# Side-chain swaps in a minibinder against a DUF736 protein

The target is a DUF736 domain-containing protein from Hyphomicrobiales: MAIIGNFSTNGNTITGQVRTLTVQMKARLVPIQRTSRDAPDFRVMAGMAEVGAGWNATSTDGEPYISVKLDDPSFAFPINAALWPSQADGDYDLVWNRPKRDA

The starting design is a 79-residue minibinder: SLRARLARLQRQREEEAQMFLMFRARARELEAERANGHFSHHGRKAITDEIYMTKMAMGMADFMKAQFEEEIRDVRAQL

This is the structural model for those sequences.
Amino acid sequence: MAIIGNFSTNGNTITGQVRTLTVQMKARLVPIQRTSRDAPDFRVMAGMAEVGAGWNATSTDGEPYISVKLDDPSFAFPINAALWPSQADGDYDLVWNRPKRDA
Amino acid sequence: SLRARLARLQRQREEEAQMFLMFRARARELEAERANGHFSHHGRKAITDEIYMTKMAMGMADFMKAQFEEEIRDVRAQL
Repeated sequence: MAIIGNFSTNGNTITGQVRTLTVQMKARLVPIQRTSRDAPDFRVMAGMAEVGAGWNATSTDGEPYISVKLDDPSFAFPINAALWPSQADGDYDLVWNRPKRDA
Repeated sequence: SLRARLARLQRQREEEAQMFLMFRARARELEAERANGHFSHHGRKAITDEIYMTKMAMGMADFMKAQFEEEIRDVRAQL
């Protein structure tokens, strides 16, 4: 488990940065209107590039978080991560966990 | 086969469900220790940070479980 970014609420968007060994980018989660049950709640933008999507979710413990999927042709593999509320209200840690199988 | 993949995904989901329960129990243990223990200022901060990290790990197990549940749903739709 690793924290790979920091984000905070900025109006209607959640903004911050992703920091890994090979990915350093500023990113914004921009709200979008869902059109179906599986549609994302956020589009993830890095500048003008769409680099992913986000979904509001609730843990079994009742805690809200945002499920995030990042994928871009420049990435070797998609990044699946979660934005977890940090100790400061309106702030998030972007948390990643290595999958058991790289498939 | 799709049935073999389904069995693997169900095991992976169950493993994450067990990790969730483990971290929840650990977080409750740490919270009880913090409430009942005597701590210096640094000791209290350290256990508070550990509780935070343990709750984050608990939430990540739940996140991973949800990912496997979605894959299970997709595989079942193909059977």

The site is a sheet surface edged by loops, and the binder's second helix lies across it. Binder Met56 and Met60 cover target Met1, Trp84 and Val95, while binder Phe63 sits around target Tyr65 and Ala82. On the flanks, binder Tyr52 meets target Asp93, and binder Asp62 meets target Thr60. The first helix reaches Lys100 in the target's tail.

All structures and binding changes here are computed predictions, not experimental observations. Each trial alters the best design so far and is compared with it.

## Trial 1: Met60Gln

Met60, on the second helix, rests against target Met1, Trp84 and Val95. Glutamine is far superior by the score and is kept. It still touches Met1 and Val95, and adds hydrogen bonds to target Trp84, Asn97 and the Val95 backbone. The amide probably satisfies polar groups within this otherwise greasy patch.

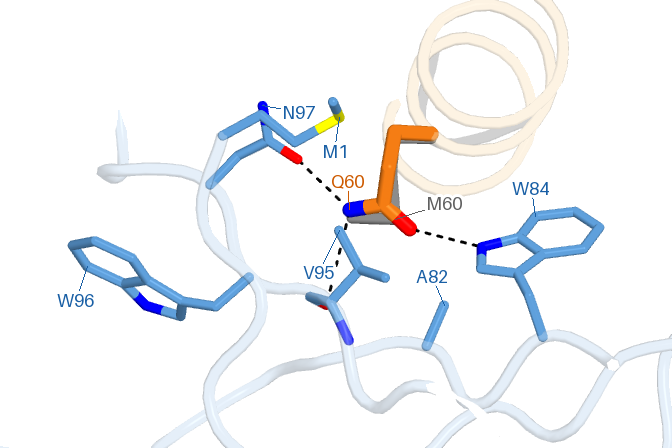
Met60Gln, with the old side chain gray, the new one orange, and target residues including Trp84, Val95 and Asn97 blue. In every panel, a dashed line is a polar contact in that particular model; a bond that most other predictions lack is treated as absent in the text.

## Trial 2: Phe63Tyr

Phe63 lies on the target's strands, against Tyr65, Ser67, Asn80, Ala81 and Ala82. Adding a hydroxyl makes the design far inferior by the score, and the binder cannot be placed reliably. There may be no room or partner for an oxygen at the ring's tip.

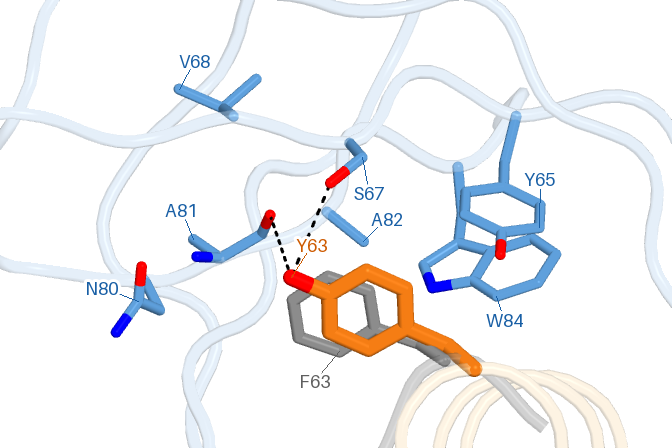
Phe63Tyr among target Tyr65, Ser67, Asn80 and Ala82.

## Trial 3: Asp62Gln

Asp62 touches target loop residues Ser59 and Thr60, hydrogen-bonding to the threonine's side chain and backbone. By the score, glutamine is far inferior. No dependable pose emerges, which suggests that the loop needs the aspartate's short reach, its charge, or both.

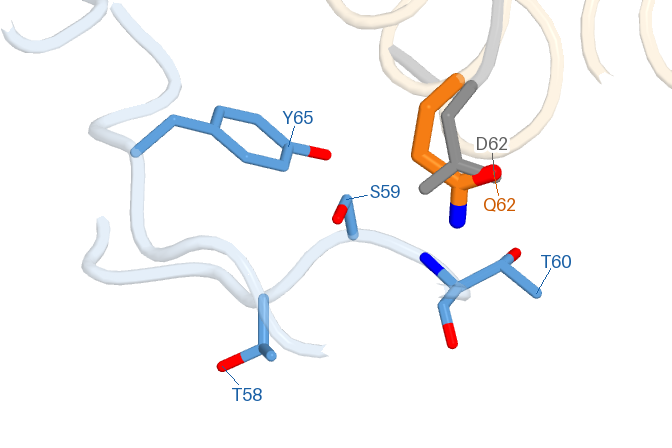
Asp62Gln, laid onto the earlier design's pose, beside target Ser59 and Thr60.

## Trial 4: Met53Val, Phe63Tyr and Met64Val

On the second helix, Met53 grazes target Met1, Met64 grazes target Asn97, and Phe63 occupies its site on the strands. The combination is far inferior by the score, and its placement is uncertain. Phe63Tyr did as much alone, so the valines cannot be judged.

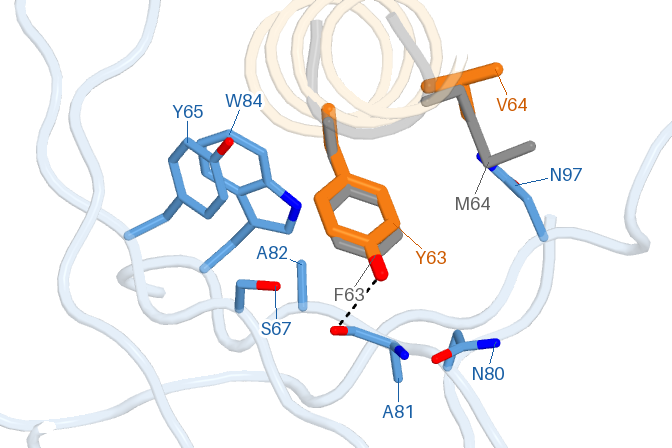
Phe63Tyr and Met64Val with target Tyr65, Ala82 and Asn97.

## Trial 5: Phe20Tyr and Tyr52Phe

Phe20, on the first helix, leans on target Thr60 and Asp61. Tyr52 lies against target Ser86 and Gln87 and hydrogen-bonds to Asp93. This pair is inferior by the score. Tyr20 bonds to the target Asp61 backbone, but binder Arg24 loses its salt bridge to that residue, and Phe52 cannot bond to Asp93. Either loss could matter.

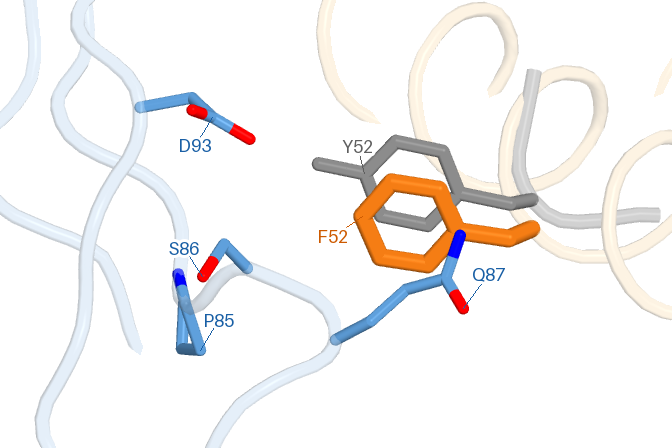
Tyr52Phe near target Ser86, Gln87 and Asp93.

## Trial 6: Phe20Asn

A small amide replaces the ring that covers target Thr60 and Asp61. The score is essentially unchanged, and Phe20 stays. Asn20 only brushes Thr60, so the ring's packing seems to contribute little.

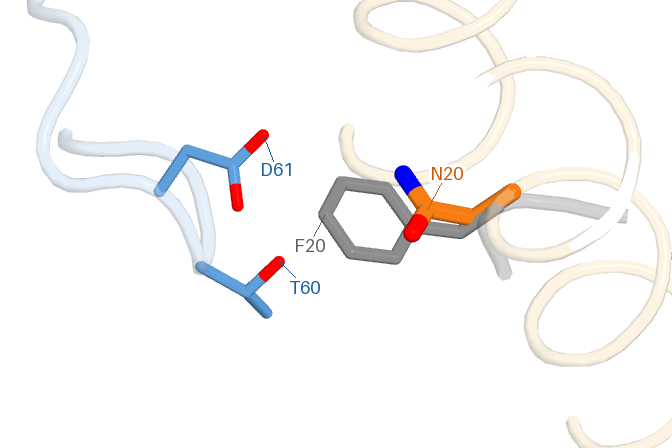
Phe20Asn beside target Thr60 and Asp61.

## Trial 7: Gln12Asn and Met56Leu

Gln12, on the first helix, skims target Lys100 and Arg101, while Met56 contacts target Met1, Ile3, Asp93 and Val95. The result is far superior by the score, and both swaps carry forward. Asn12 and binder Phe68 now settle against Lys100, and Leu56 sits among target Met1, Ile3, Trp84 and Val95. A less flexible, branched side chain plausibly suits that hydrophobic patch, though neither swap is tested alone.

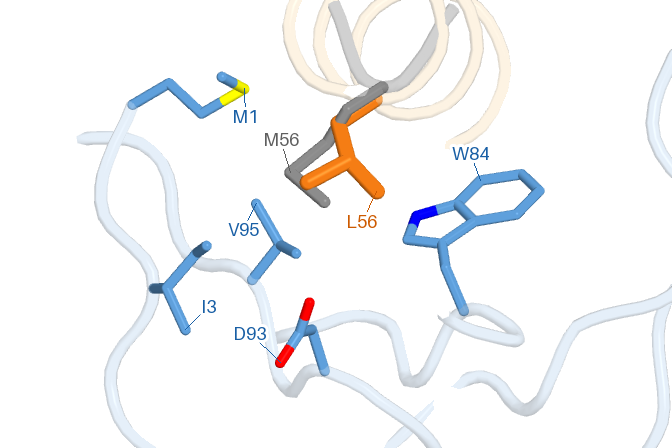
Met56Leu among target Met1, Ile3, Trp84 and Val95.

## Trial 8: Phe20Tyr and Gly59Ser

Phe20 touches target Thr60, and Gly59, on the second helix, just reaches target Trp84. Together these swaps are far inferior by the score. Tyr20 hydrogen-bonds to target Asp61, while Ser59 bonds to target Glu63 and meets Trp84. However, binder Arg24 again loses its bridge, and binder Phe63 loses target Asn80. The new bonds may come at the expense of a better fit.

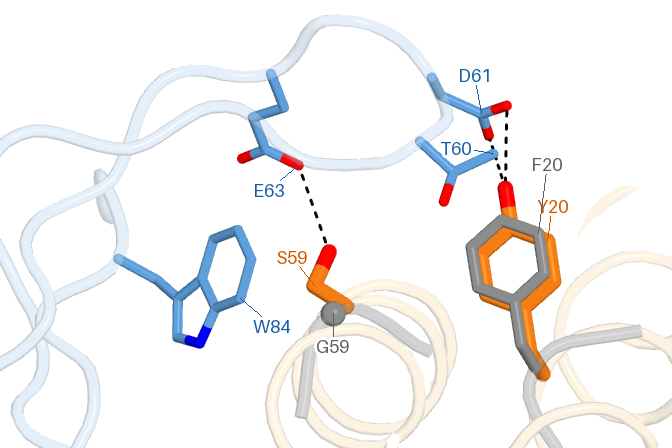
Phe20Tyr and Gly59Ser with target Thr60, Asp61, Glu63 and Trp84.

## Trial 9: Thr48Arg, Leu56Phe and Asp62Asn

Along the second helix, Thr48 lightly touches target Gln87, Leu56 covers the hydrophobic patch, and Asp62 holds target Thr60. The variant proves far inferior by the score and has no trustworthy pose. Crowding by Phe56 or loss of the aspartate's charge could be responsible, but the three effects cannot be separated.

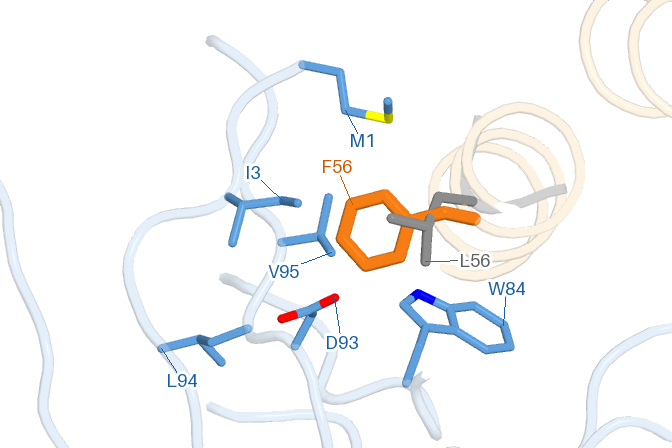
Leu56Phe, laid onto the earlier design's pose, with target Met1, Ile3, Trp84 and Val95.

## Trial 10: Asn12His and Ala57Lys

Asn12 contacts target Lys100, and Ala57, on the second helix, contacts target Met1. The score hardly moves, and neither swap is kept. Both new side chains retain the same partners, so these positions appear tolerant.

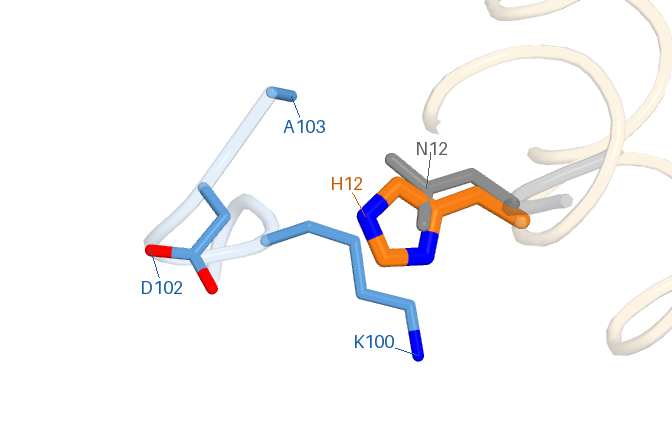
Asn12His near target Lys100, Asp102 and Ala103.

## Trial 11: Tyr52Leu

Tyr52 spans target Ser86, Gln87 and Asp93. With leucine there, the design is far inferior by the score and its docking is unresolved. Losing both the flat ring and the hydroxyl presumably loosens this flank.

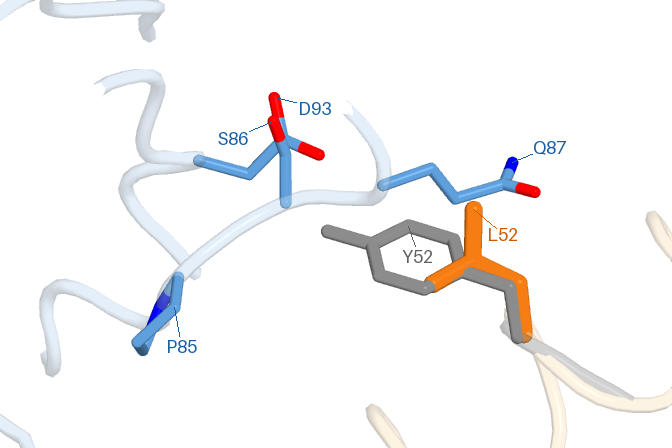
Tyr52Leu, laid onto the earlier design's pose, near target Ser86, Gln87 and Asp93.

## Trial 12: Met19Glu

Met19, on the first helix, has no lasting contact with the target. Glutamate scores about level and is not adopted. It finds no steady partner either. Elsewhere, binder Arg5 and Arg8 pick up target Asp102 and Ala103, and binder Met64 leaves target Asn97, with no evident net effect.

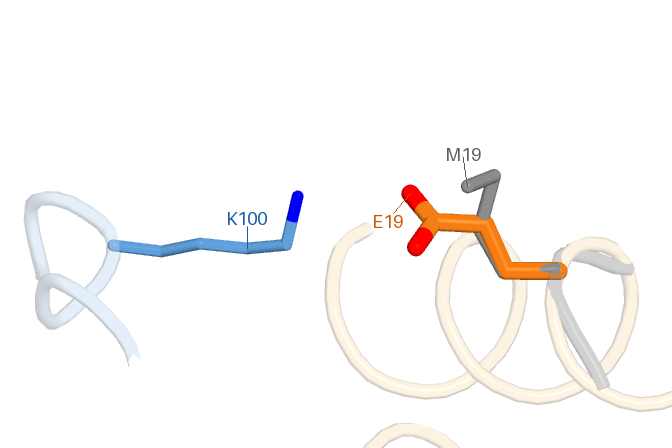
Met19Glu with target Lys100.

## Trial 13: Tyr52Trp, Gln60Val and Asp62Val

All three original residues make hydrogen bonds: Tyr52 to target Asp93, Gln60 to target Trp84, Val95 and Asn97, and Asp62 to target Thr60. By the score this design is far inferior, and it yields no reliable complex. Valine side chains cannot replace those bonds and tryptophan has a different shape, so any of the swaps may contribute.

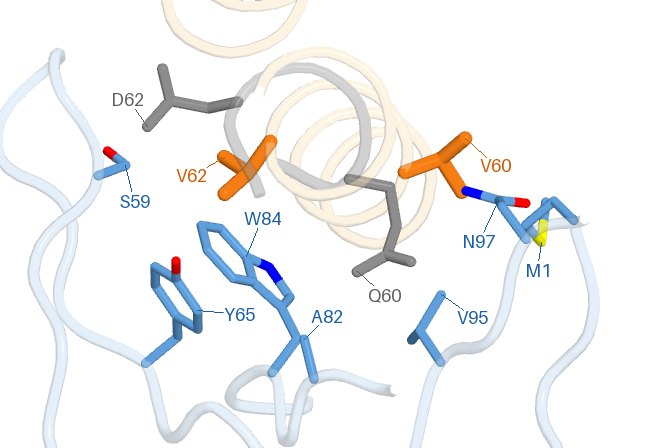
Gln60Val and Asp62Val with target Ser59, Trp84, Val95 and Asn97.

## Trial 14: Tyr52Phe

This swap removes only the hydroxyl that bonds to target Asp93. It leaves the design far inferior by the score. The ring still lies against target Ser86 and Gln87, which points to the missing hydrogen bond as the cause.

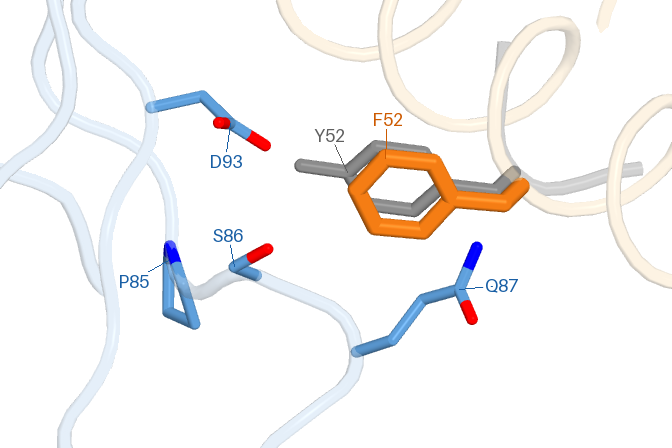
Tyr52Phe beside target Pro85, Ser86, Gln87 and Asp93.

## Trial 15: Gly59Tyr

Gly59 makes only glancing contact with target Trp84. Tyrosine comes out far inferior by the score, even though it packs against target Glu63 and Trp84. The contacts do not explain this. Since serine here was also part of a losing variant, the helix may need glycine to approach closely.

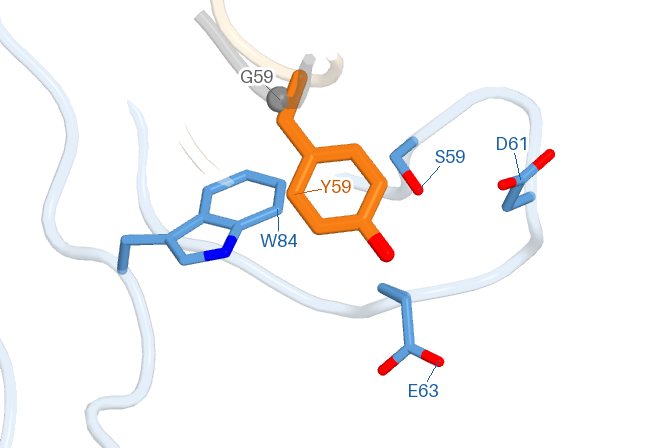
Gly59Tyr near target Glu63 and Trp84.

## Trial 16: Gln60Met

Methionine returns in place of the amide that bonds to target Trp84, Asn97 and the Val95 backbone. The reversal is inferior by the score. Met60 touches target Met1, Trp84, Val95, Trp96 and Asn97, but this broader packing apparently cannot make up for the hydrogen bonds.

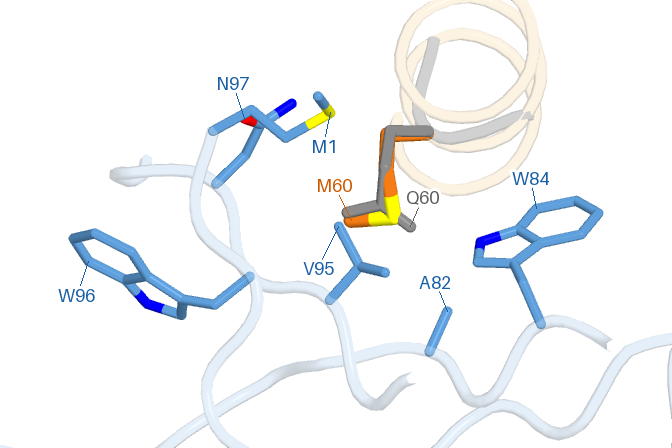
Gln60Met among target Met1, Trp84, Val95, Trp96 and Asn97.

## Trial 17: Glu16Arg and Arg24Gly

Both first-helix residues form salt bridges, Glu16 with target Lys100 and Arg24 with target Asp61. The double swap is far inferior by the score. Neither replacement keeps a stable target contact. Lost charge pairing is a likely cause, although glycine may also weaken the helix, and each swap's share is unknown.

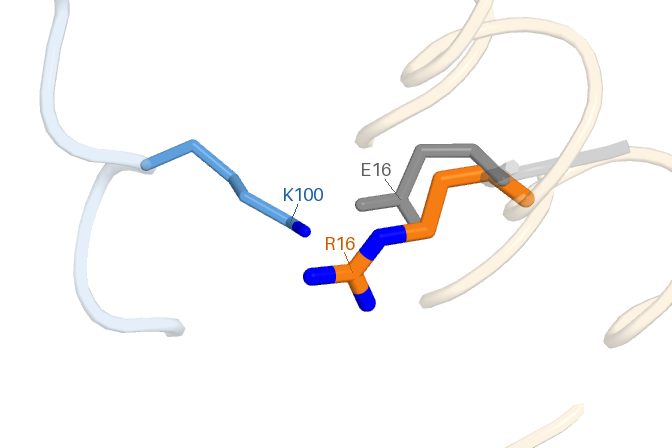
Glu16Arg with target Lys100.

## Trial 18: Met19Glu, Met58Lys and Phe68Tyr

Met19 has no regular partner, while on the second helix Met58 brushes target Asp61 and Phe68 rests on target Lys100. This set is superior by the score, and all three swaps are kept. Glu19 forms a salt bridge with Lys100, Lys58 forms one with Asp61, and Tyr68 hydrogen-bonds to the Lys100 backbone, though binder Glu15 gives up its own bridge to that lysine. Met19Glu was neutral alone, so the gain probably comes from the other swaps or from the combination.

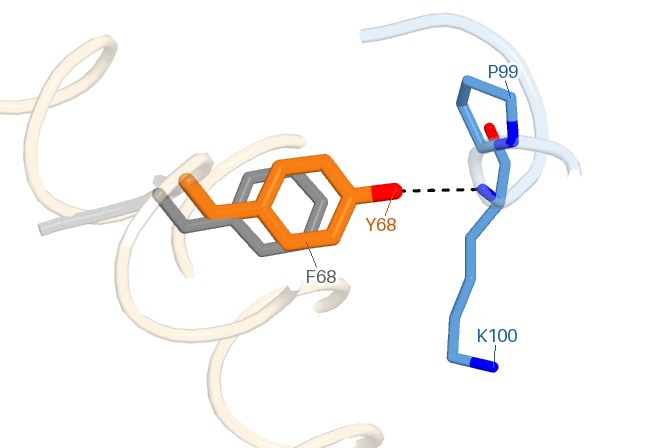
Phe68Tyr beside target Pro99 and Lys100.

## Trial 19: Tyr52Asn and Phe63Val

Tyr52 bonds to target Asp93, and Phe63 covers the strands around target Tyr65 and Ala82. The smaller pair is inferior by the score. Asn52 scarcely reaches target Gln87, and Val63 touches target Tyr65, Ala82 and Trp84 but leaves Ser67, Asn80 and Ala81. Hydrogen bonds from binder Asp49 to target Gln87 and from binder Gln60 to the target Val95 backbone also go. Both replacements are probably too short, although the contacts do not explain why the setback is milder than for Tyr52Phe alone.

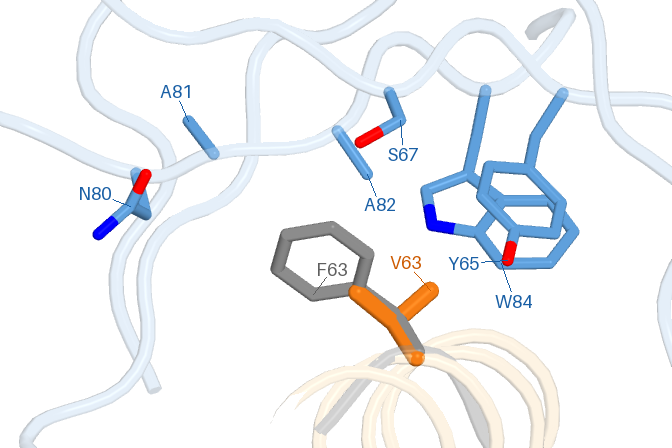
Phe63Val among target Tyr65, Ser67, Ala82 and Trp84.

## The best design overall

The design from trial 18 ranks highest and is far superior to the start by the score. It carries Gln12Asn, Met19Glu, Met56Leu, Met58Lys, Met60Gln and Phe68Tyr, and its interface is predicted with confidence.

Its sequence is: SLRARLARLQRNREEEAQEFLMFRARARELEAERANGHFSHHGRKAITDEIYMTKLAKGQADFMKAQYEEEIRDVRAQL

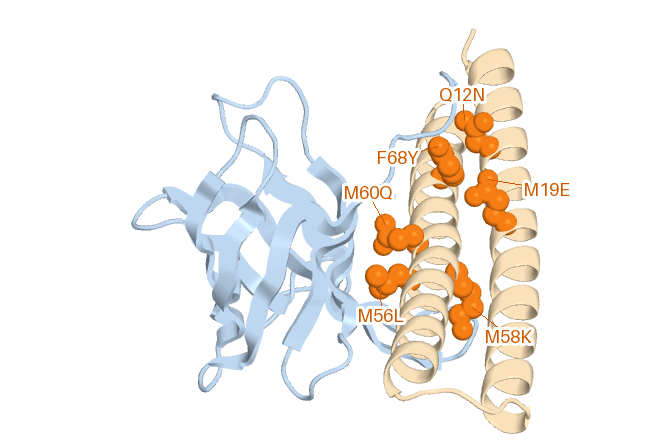
The whole complex, with the target pale blue, the binder pale orange, and side chains that differ from the start as orange spheres.

## What this target wants from a binder

At the centre, the predictions favor a helix that combines close hydrophobic fit with well-placed hydrogen bonds. Binder position 60 does best as glutamine, bonding to target Trp84, Val95 and Asn97, and position 63 as phenylalanine on the strands. Leucine at 56 appears to suit the patch around target Ile3 and Val95, though it arrives together with Asn12. On the flanks, the predictions favor tyrosine at 52, with its hydroxyl on target Asp93, and aspartate at 62 against target Thr60.

Around that core they favor complementary charge: binder Glu16 and Glu19 facing target Lys100, and binder Arg24 and Lys58 facing target Asp61, with binder Tyr68 bonding to the tail's backbone. This support comes from grouped swaps, so it is less certain for any single residue. Binder positions 12, 20 and 57 tolerate some variation.

For predicted affinity, the binder changes to avoid are a hydroxyl on the ring at 63, loss of the hydroxyl at 52, replacement of Gln60 or Asp62, and a side chain at 59, particularly a bulky one. The salt bridges from Glu16 and Arg24 should not be removed together. Extra contacts alone are a poor guide, and the predictions favor those that leave the central fit and its hydrogen bonds intact.